Engineer: The target is bacterial ribosome-binding factor A: MSRQDKVAEAIRQEVSIIIHDKLKDPRVGFVTITNVEITHDLRFAKIFFSVLGNEEAYTKTKLALDSSLGFIRKLTAQRLNLRFAPEIAFYEDRSSEYSVRIEEILNQIKEHNEQDEPKKSRRSDKKT

The starting nanobody, numbered sequentially along its chain, is: EVQLVESGGGLVQAGGSLRLSCVASGITISGKRMAWYRQPPGNERDWVATIAGGETLYADSVKGRFTVSRDNAKNTLYLQMNSLEPEDTATYYCWDFRNRIWGQGTLVTVSS

Predicted structure:
Amino acid sequence: MSRQDKVAEAIRQEVSIIIHDKLKDPRVGFVTITNVEITHDLRFAKIFFSVLGNEEAYTKTKLALDSSLGFIRKLTAQRLNLRFAPEIAFYEDRSSEYSVRIEEILNQIKEHNEQDEPKKSRRSDKKT
Amino acid sequence: EVQLVESGGGLVQAGGSLRLSCVASGITISGKRMAWYRQPPGNERDWVATIAGGETLYADSVKGRFTVSRDNAKNTLYLQMNSLEPEDTATYYCWDFRNRIWGQGTLVTVSS
């Protein structure tokens, strides 16, 4: 695995944690970070995301992530001990493979909890 | 271990009201970003409402009719649904953004 690939995966994990743990903006929906592409010099990262729900959910989420770019960029660099924070940009990813992933997670929860009650909540794993 | 359990669903006539509850265990929900989603029969899960700290946000289709709130002492998230329409028929789920977990869902059926 290249250095670029290791850093990209680290960014994917940290950005996901930051979005879920640190963003308080109610416009941020159910976000999955699906991919990160970083330049060879590690100065620019494209962060791809999907959102559960309709067009309204995507629009509100994109606005919130864009308004939080500086915070996310700085916190990601701090957590990964990067000398320079890469410039980041968020891109919507509406590919069908991530829709299938979400459905698989929901079905696994249903199968695990199928005893004598309606579906119980379980922590869902997000896939990017 | 984190769990969310929804309740309060049922059959109601159009124009009626229901209050849904989501009881959390294994986490404290105070101040955290949480949401309600719904899945109409045969459709994808749609966003309904979000609460984060003291702020609330609603999907346009439910604005003015639904109110999200929480009782920190009971560790419970609520969705008050008024002026229900047949289009509100769905399984309703609560969502915890930090732990990325869903409740099991509670079915709401609105008859005309």

How does it sit?

Analyst: All structures and binding outcomes here are computed predictions, not measurements. Binder Arg33 hydrogen-bonds to the backbone of target Ile19, Leu23 and Val28. CDR2 covers target Pro26, CDR3 reaches target His20, Asp21, Gly29 and Phe30, and the framework meets target Phe30, Leu52, Glu56 and Lys60.

Engineer: In the binder, take alanine 52 to glycine, leucine 57 to aspartate and tryptophan 95 to glutamine. The first two touch target Pro26, the third target Phe30. What happens to affinity?

Analyst: Predicted affinity falls sharply, and no reliable pose emerges. All three remove nonpolar surface, which probably costs packing.

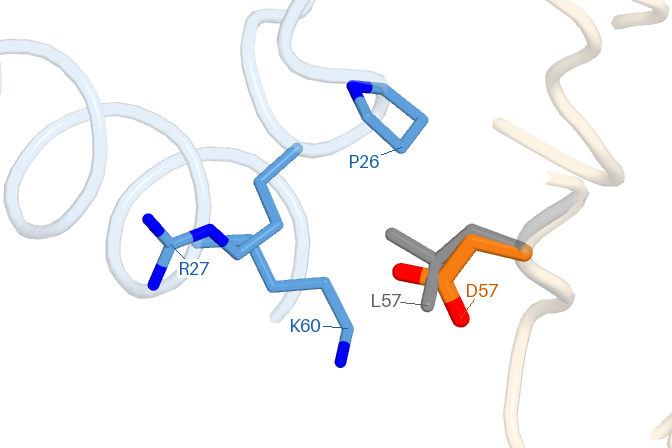
Leucine 57 to aspartate on the earlier pose, old side chain gray and new orange, with target Pro26, Arg27 and Lys60 blue. The close-ups each come from a single predicted structure, whose polar contacts are dashed; the text counts only contacts that most of the models share.

Engineer: Does binding survive arginine 33 to tyrosine, phenylalanine 97 to tyrosine and arginine 100 to leucine? The originals meet the target's backbone, Gly29 and His20, respectively.

Analyst: No, predicted binding is greatly reduced, with no clear placement. Tyrosine may be unable to reproduce Arg33's hydrogen bonds, though that substitution isn't isolated.

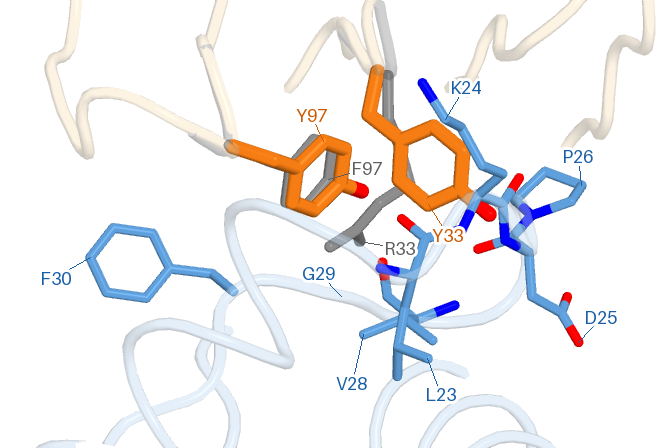
Arginine 33 and phenylalanine 97 to tyrosine on the earlier pose, near target Leu23, Val28 and Gly29.

Engineer: Binder Gly31 has no steady contact. Does glycine 31 to histidine, with arginine 33 to lysine and phenylalanine 97 to methionine, outperform the start?

Analyst: No, it is predicted to underperform. The pose is too uncertain for contacts to explain why.

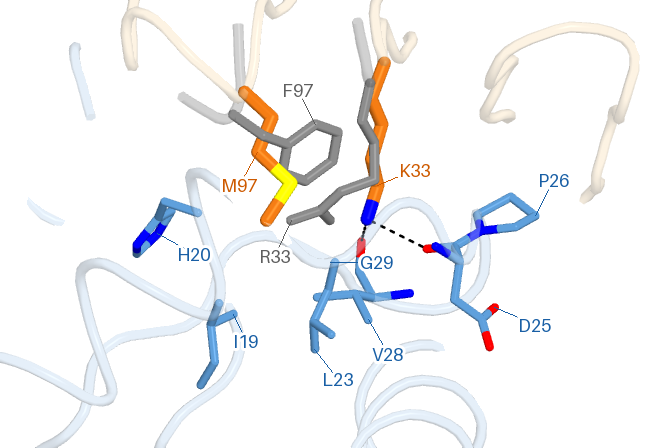
Arginine 33 to lysine and phenylalanine 97 to methionine, near target Leu23, Val28 and Gly29.

Engineer: Binder Trp95 rests on target Phe30, while binder Ile101 lacks a stable partner. What is the effect of arginine 33 to tyrosine, tryptophan 95 to phenylalanine and isoleucine 101 to glutamine?

Analyst: Strongly negative in the prediction, with no settled pose. Lost backbone bonds and a smaller ring could both contribute.

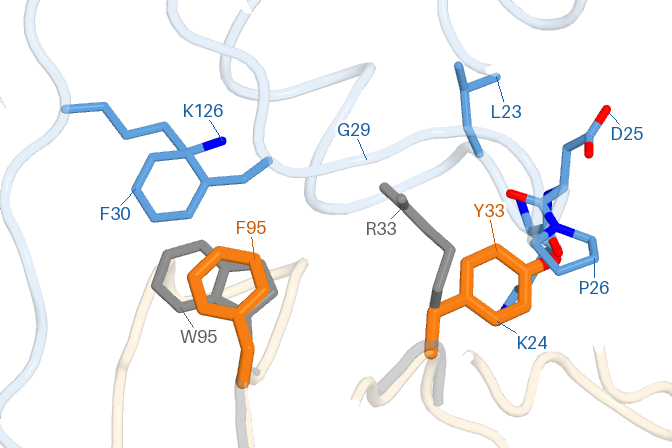
Arginine 33 to tyrosine and tryptophan 95 to phenylalanine on the earlier pose, near target Leu23 and Phe30.

Engineer: Binder Thr50 touches target Pro26, and binder Arg98 salt-bridges target Asp21. Do threonine 50 to valine, arginine 98 to lysine and isoleucine 101 to valine affect binding?

Analyst: They seem to: modelled binding weakens greatly, leaving no dependable pose. These conservative substitutions remove a hydroxyl and a guanidinium group, either of which might matter.

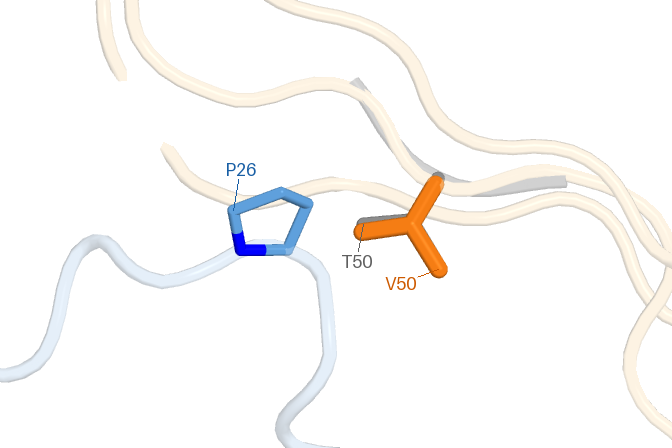
Threonine 50 to valine on the earlier pose, beside target Pro26.

Engineer: What about threonine 50 to leucine, leucine 57 to glutamine and isoleucine 101 to leucine? Binder Leu57 lies against target Pro26, Arg27 and Lys60.

Analyst: Expected affinity drops steeply, and the placement is unresolved. Position 50 may dislike nonpolar side chains, but the other substitutions confound that reading.

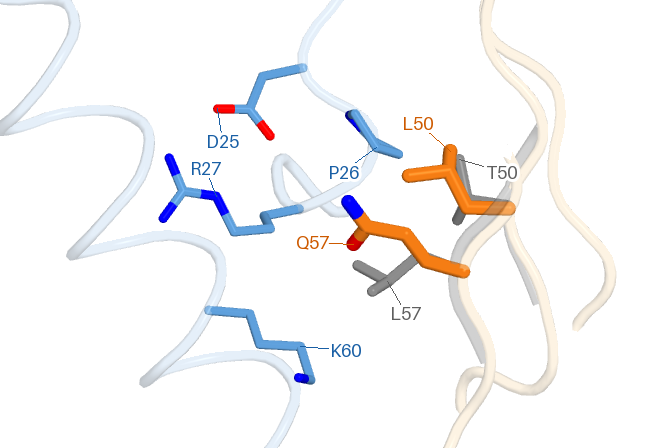
Leucine 57 to glutamine and threonine 50 to leucine on the earlier pose, near target Pro26, Arg27 and Lys60.

Engineer: Is binding preserved with arginine 100 to glutamate alone, at the contact with target His20?

Analyst: No, computed binding is much weaker, without a trustworthy pose. A negative charge may be unwelcome near target Asp21.

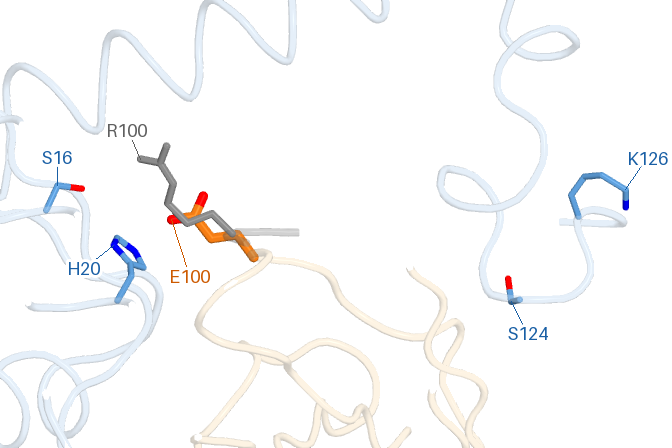
Arginine 100 to glutamate, with target Ser16 and His20.

Engineer: Does arginine 33 to lysine alone beat the start? The arginine bonds to target Ile19, Leu23 and Val28.

Analyst: Yes, it is predicted to bind better, and becomes the working design. The pose shifts, Lys33 bonds to the backbone of target Asp25 and Val28, and binder Arg98 stops packing against target Asp21. The compact amine may fit this loop well, so the earlier lysine mutant's loss probably involves its companion substitutions.

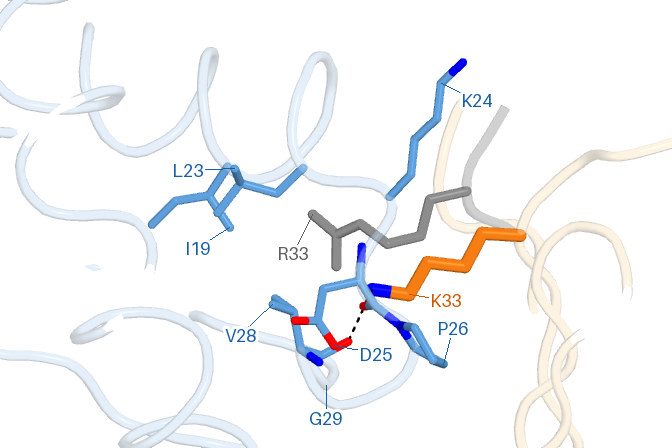
Arginine 33 to lysine, with target Ile19, Leu23, Asp25 and Val28.

Engineer: Is leucine 57 to alanine positive, negative or null? The leucine touches target Pro26, Arg27 and Lys60.

Analyst: Negative for predicted affinity. Alanine keeps the first two contacts, but the binder moves. Its Asp60 gains a salt bridge to target Lys60, while its Tyr37, Arg45 and Asp46 lose interactions with target Phe30, Leu52 and Asn54, respectively. Those losses probably outweigh the gain.

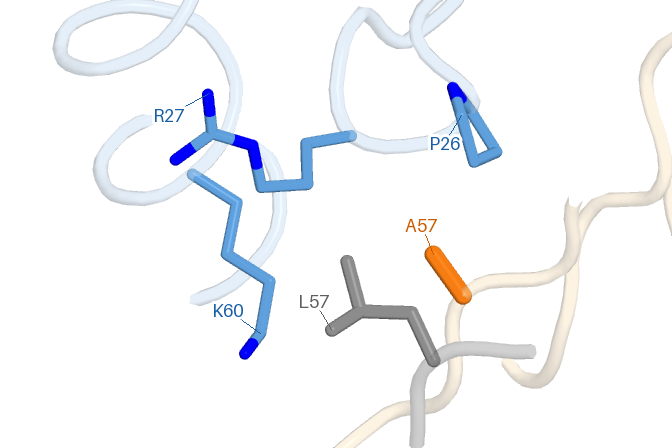
Leucine 57 to alanine, with target Pro26, Arg27 and Lys60.

Engineer: Suppose leucine 57 to alanine comes with tyrosine 58 to methionine and arginine 100 to threonine. The tyrosine grazes target Glu56 and Lys60, and the arginine meets target His20. Does binding change?

Analyst: It seems to: predicted binding improves, and all three join the working design. Met58 still only grazes, while Thr100 lies against target Phe30. The same framework interactions disappear, but binder Tyr37 and Trp47 now bond to the backbone of target Leu52 and Asn54, and Trp47 meets target Ala57. This reseating may explain the gain, though the roles of Met58 and Thr100 can't be separated.

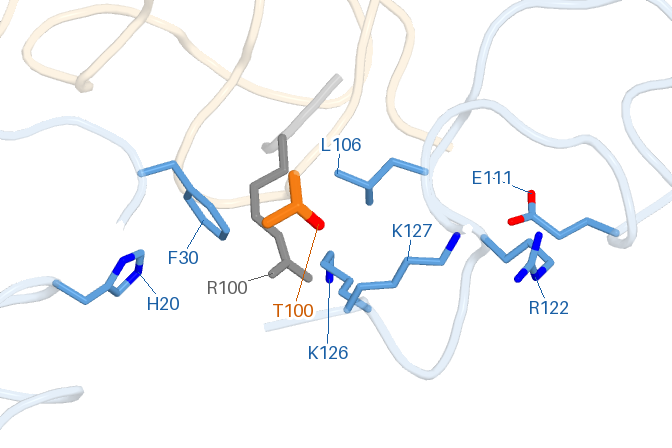
Arginine 100 to threonine, with target His20 and Phe30.

Engineer: Binder Lys33 holds the backbone of target Asp25 and Val28, and binder Thr50 and Ala52 touch target Pro26. How does affinity respond to lysine 33 to arginine, threonine 50 to asparagine and alanine 52 to valine?

Analyst: Modelled affinity rises, making this the working design. In a shifted pose, Arg33 bonds to the backbone of target Leu23, Asp25 and Val28, and Asn50 to that of target Pro26 and Val28. Val52 rests on the proline. Fuller hydrogen bonding to the loop plausibly helps, but the credit belongs to the set.

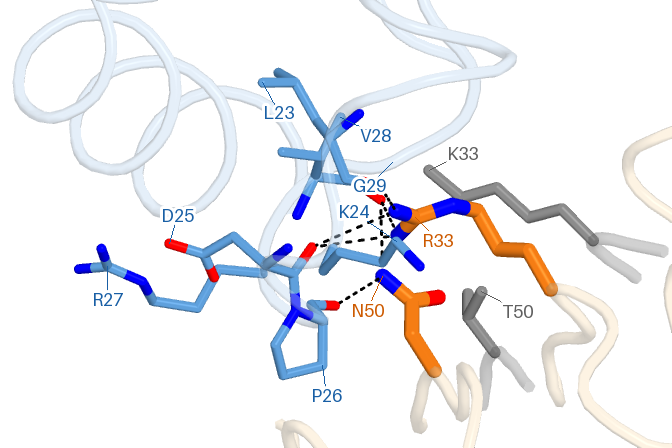
Lysine 33 to arginine and threonine 50 to asparagine, with target Leu23, Asp25, Pro26 and Val28.

Engineer: Binder Ala57 touches target Pro26 and Arg27, and binder Phe97 covers target Gly29 and Phe30. Does binding withstand arginine 33 to lysine, alanine 57 to serine and phenylalanine 97 to tyrosine?

Analyst: No, it is predicted to be far weaker, with no credible pose. Lysine helps in the earlier setting, so the added hydroxyls or its changed surroundings may be responsible.

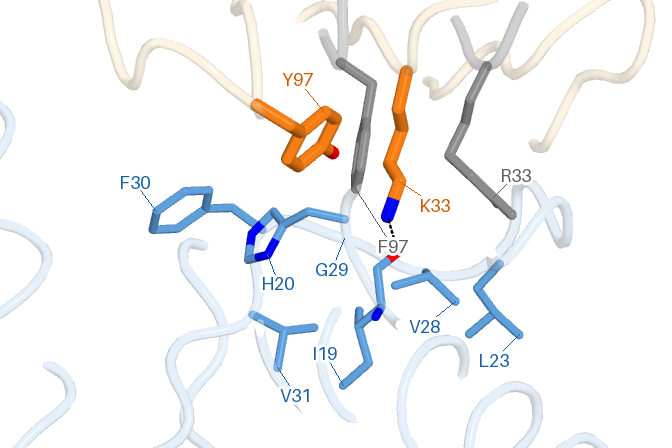
Arginine 33 to lysine and phenylalanine 97 to tyrosine, near target Val28, Gly29 and Phe30.

Engineer: Does threonine 100 to lysine, at the contact with target Phe30, outperform the working design?

Analyst: No, its computed binding is weaker. Lysine still reaches that ring, but the pose moves and binder Trp47 loses its backbone bond to target Asn54. The longer, charged side chain may disturb the framework's seating.

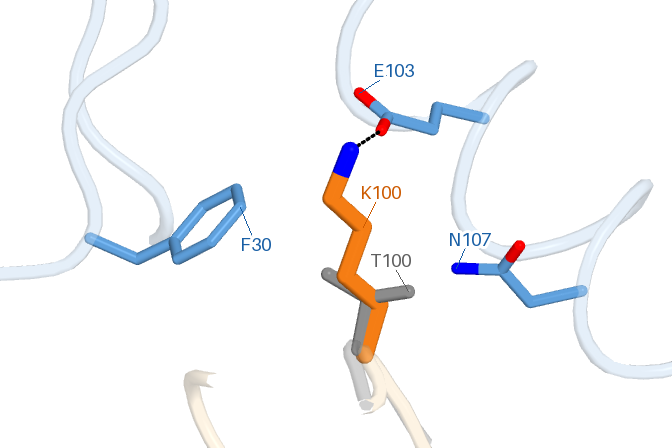
Threonine 100 to lysine, with the old binder laid onto the new pose, near target Phe30, Glu103 and Asn107.

Engineer: Which way do arginine 33 to tyrosine, phenylalanine 97 to tryptophan and threonine 100 to serine push affinity? The arginine holds the target loop, and the others share target Phe30.

Analyst: The predicted effect is strongly negative, and the pose is indeterminate. Lost hydrogen bonds or altered packing could account for it.

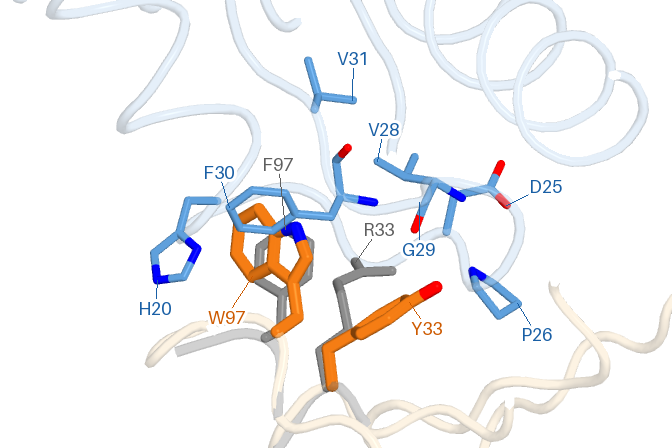
Phenylalanine 97 to tryptophan and arginine 33 to tyrosine on the earlier pose, near target Val28, Gly29 and Phe30.

Engineer: Binder Ala59 and Arg98 only brush target Glu56 and His20, respectively. Do arginine 33 to phenylalanine, alanine 59 to tryptophan and arginine 98 to valine matter?

Analyst: Apparently: expected binding weakens severely, with no convincing placement. Phenylalanine's ring cannot donate Arg33's hydrogen bonds, which is one possible cause.

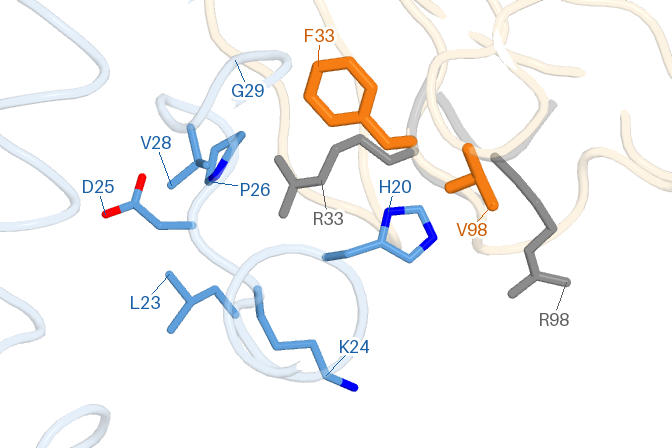
Arginine 33 to phenylalanine and arginine 98 to valine on the earlier pose, near target His20, Leu23 and Val28.

Engineer: Binder Val52 leans on target Pro26, which binder Thr56 just skims. What happens with arginine 33 to glutamate, valine 52 to lysine and threonine 56 to valine?

Analyst: Predicted affinity plunges, and no firm pose appears. Glutamate likely repels the loop's carbonyl oxygens, while lysine brings charge to a nonpolar contact.

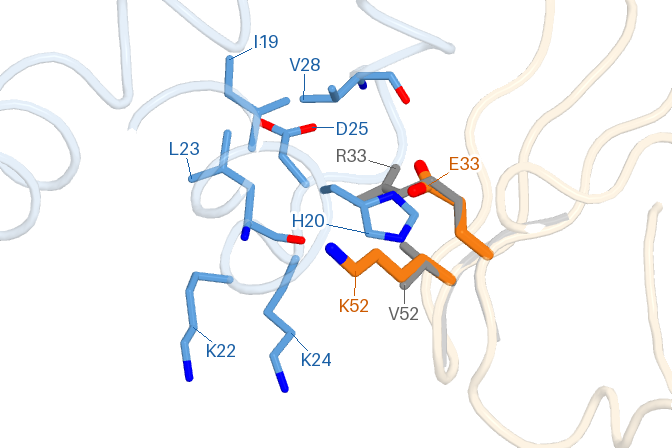
Arginine 33 to glutamate and valine 52 to lysine on the earlier pose, near target Leu23, Asp25 and Val28.

Engineer: Which design is best overall?

Analyst: The one with Asn50, Val52, Ala57, Met58 and Thr100, and Arg33 restored. It has a confidently modelled interface and is predicted to bind far better than the start: EVQLVESGGGLVQAGGSLRLSCVASGITISGKRMAWYRQPPGNERDWVANIVGGETAMADSVKGRFTVSRDNAKNTLYLQMNSLEPEDTATYYCWDFRNTIWGQGTLVTVSS

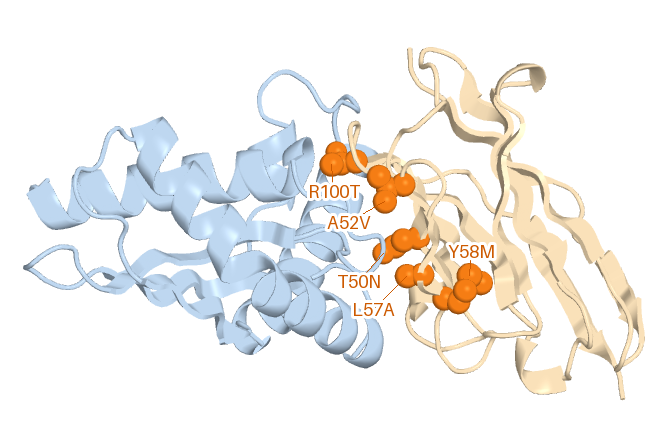
The final complex, target pale blue and binder pale orange, with side chains that differ from the start as orange spheres.

Engineer: What does this target want from a binder?

Analyst: The predictions favor hydrogen-bond donors facing the backbone from target Leu23 to Val28: arginine or, depending on context, lysine at binder position 33, and asparagine at 50. They favor small nonpolar residues at binder 52 and 57 against target Pro26, although alanine 57 improves the design only in combination. Binder Trp95, Phe97 and the compact Thr100 surround target Phe30, while framework Tyr37, Trp47 and Asp60 hold the stretch from target Leu52 to Lys60.

They disfavor glutamate or lysine at binder 100. Aromatic or acidic residues at 33, nonpolar ones at 50 and replacements for Trp95 or Phe97 also look best avoided, though that evidence comes only from combined substitutions.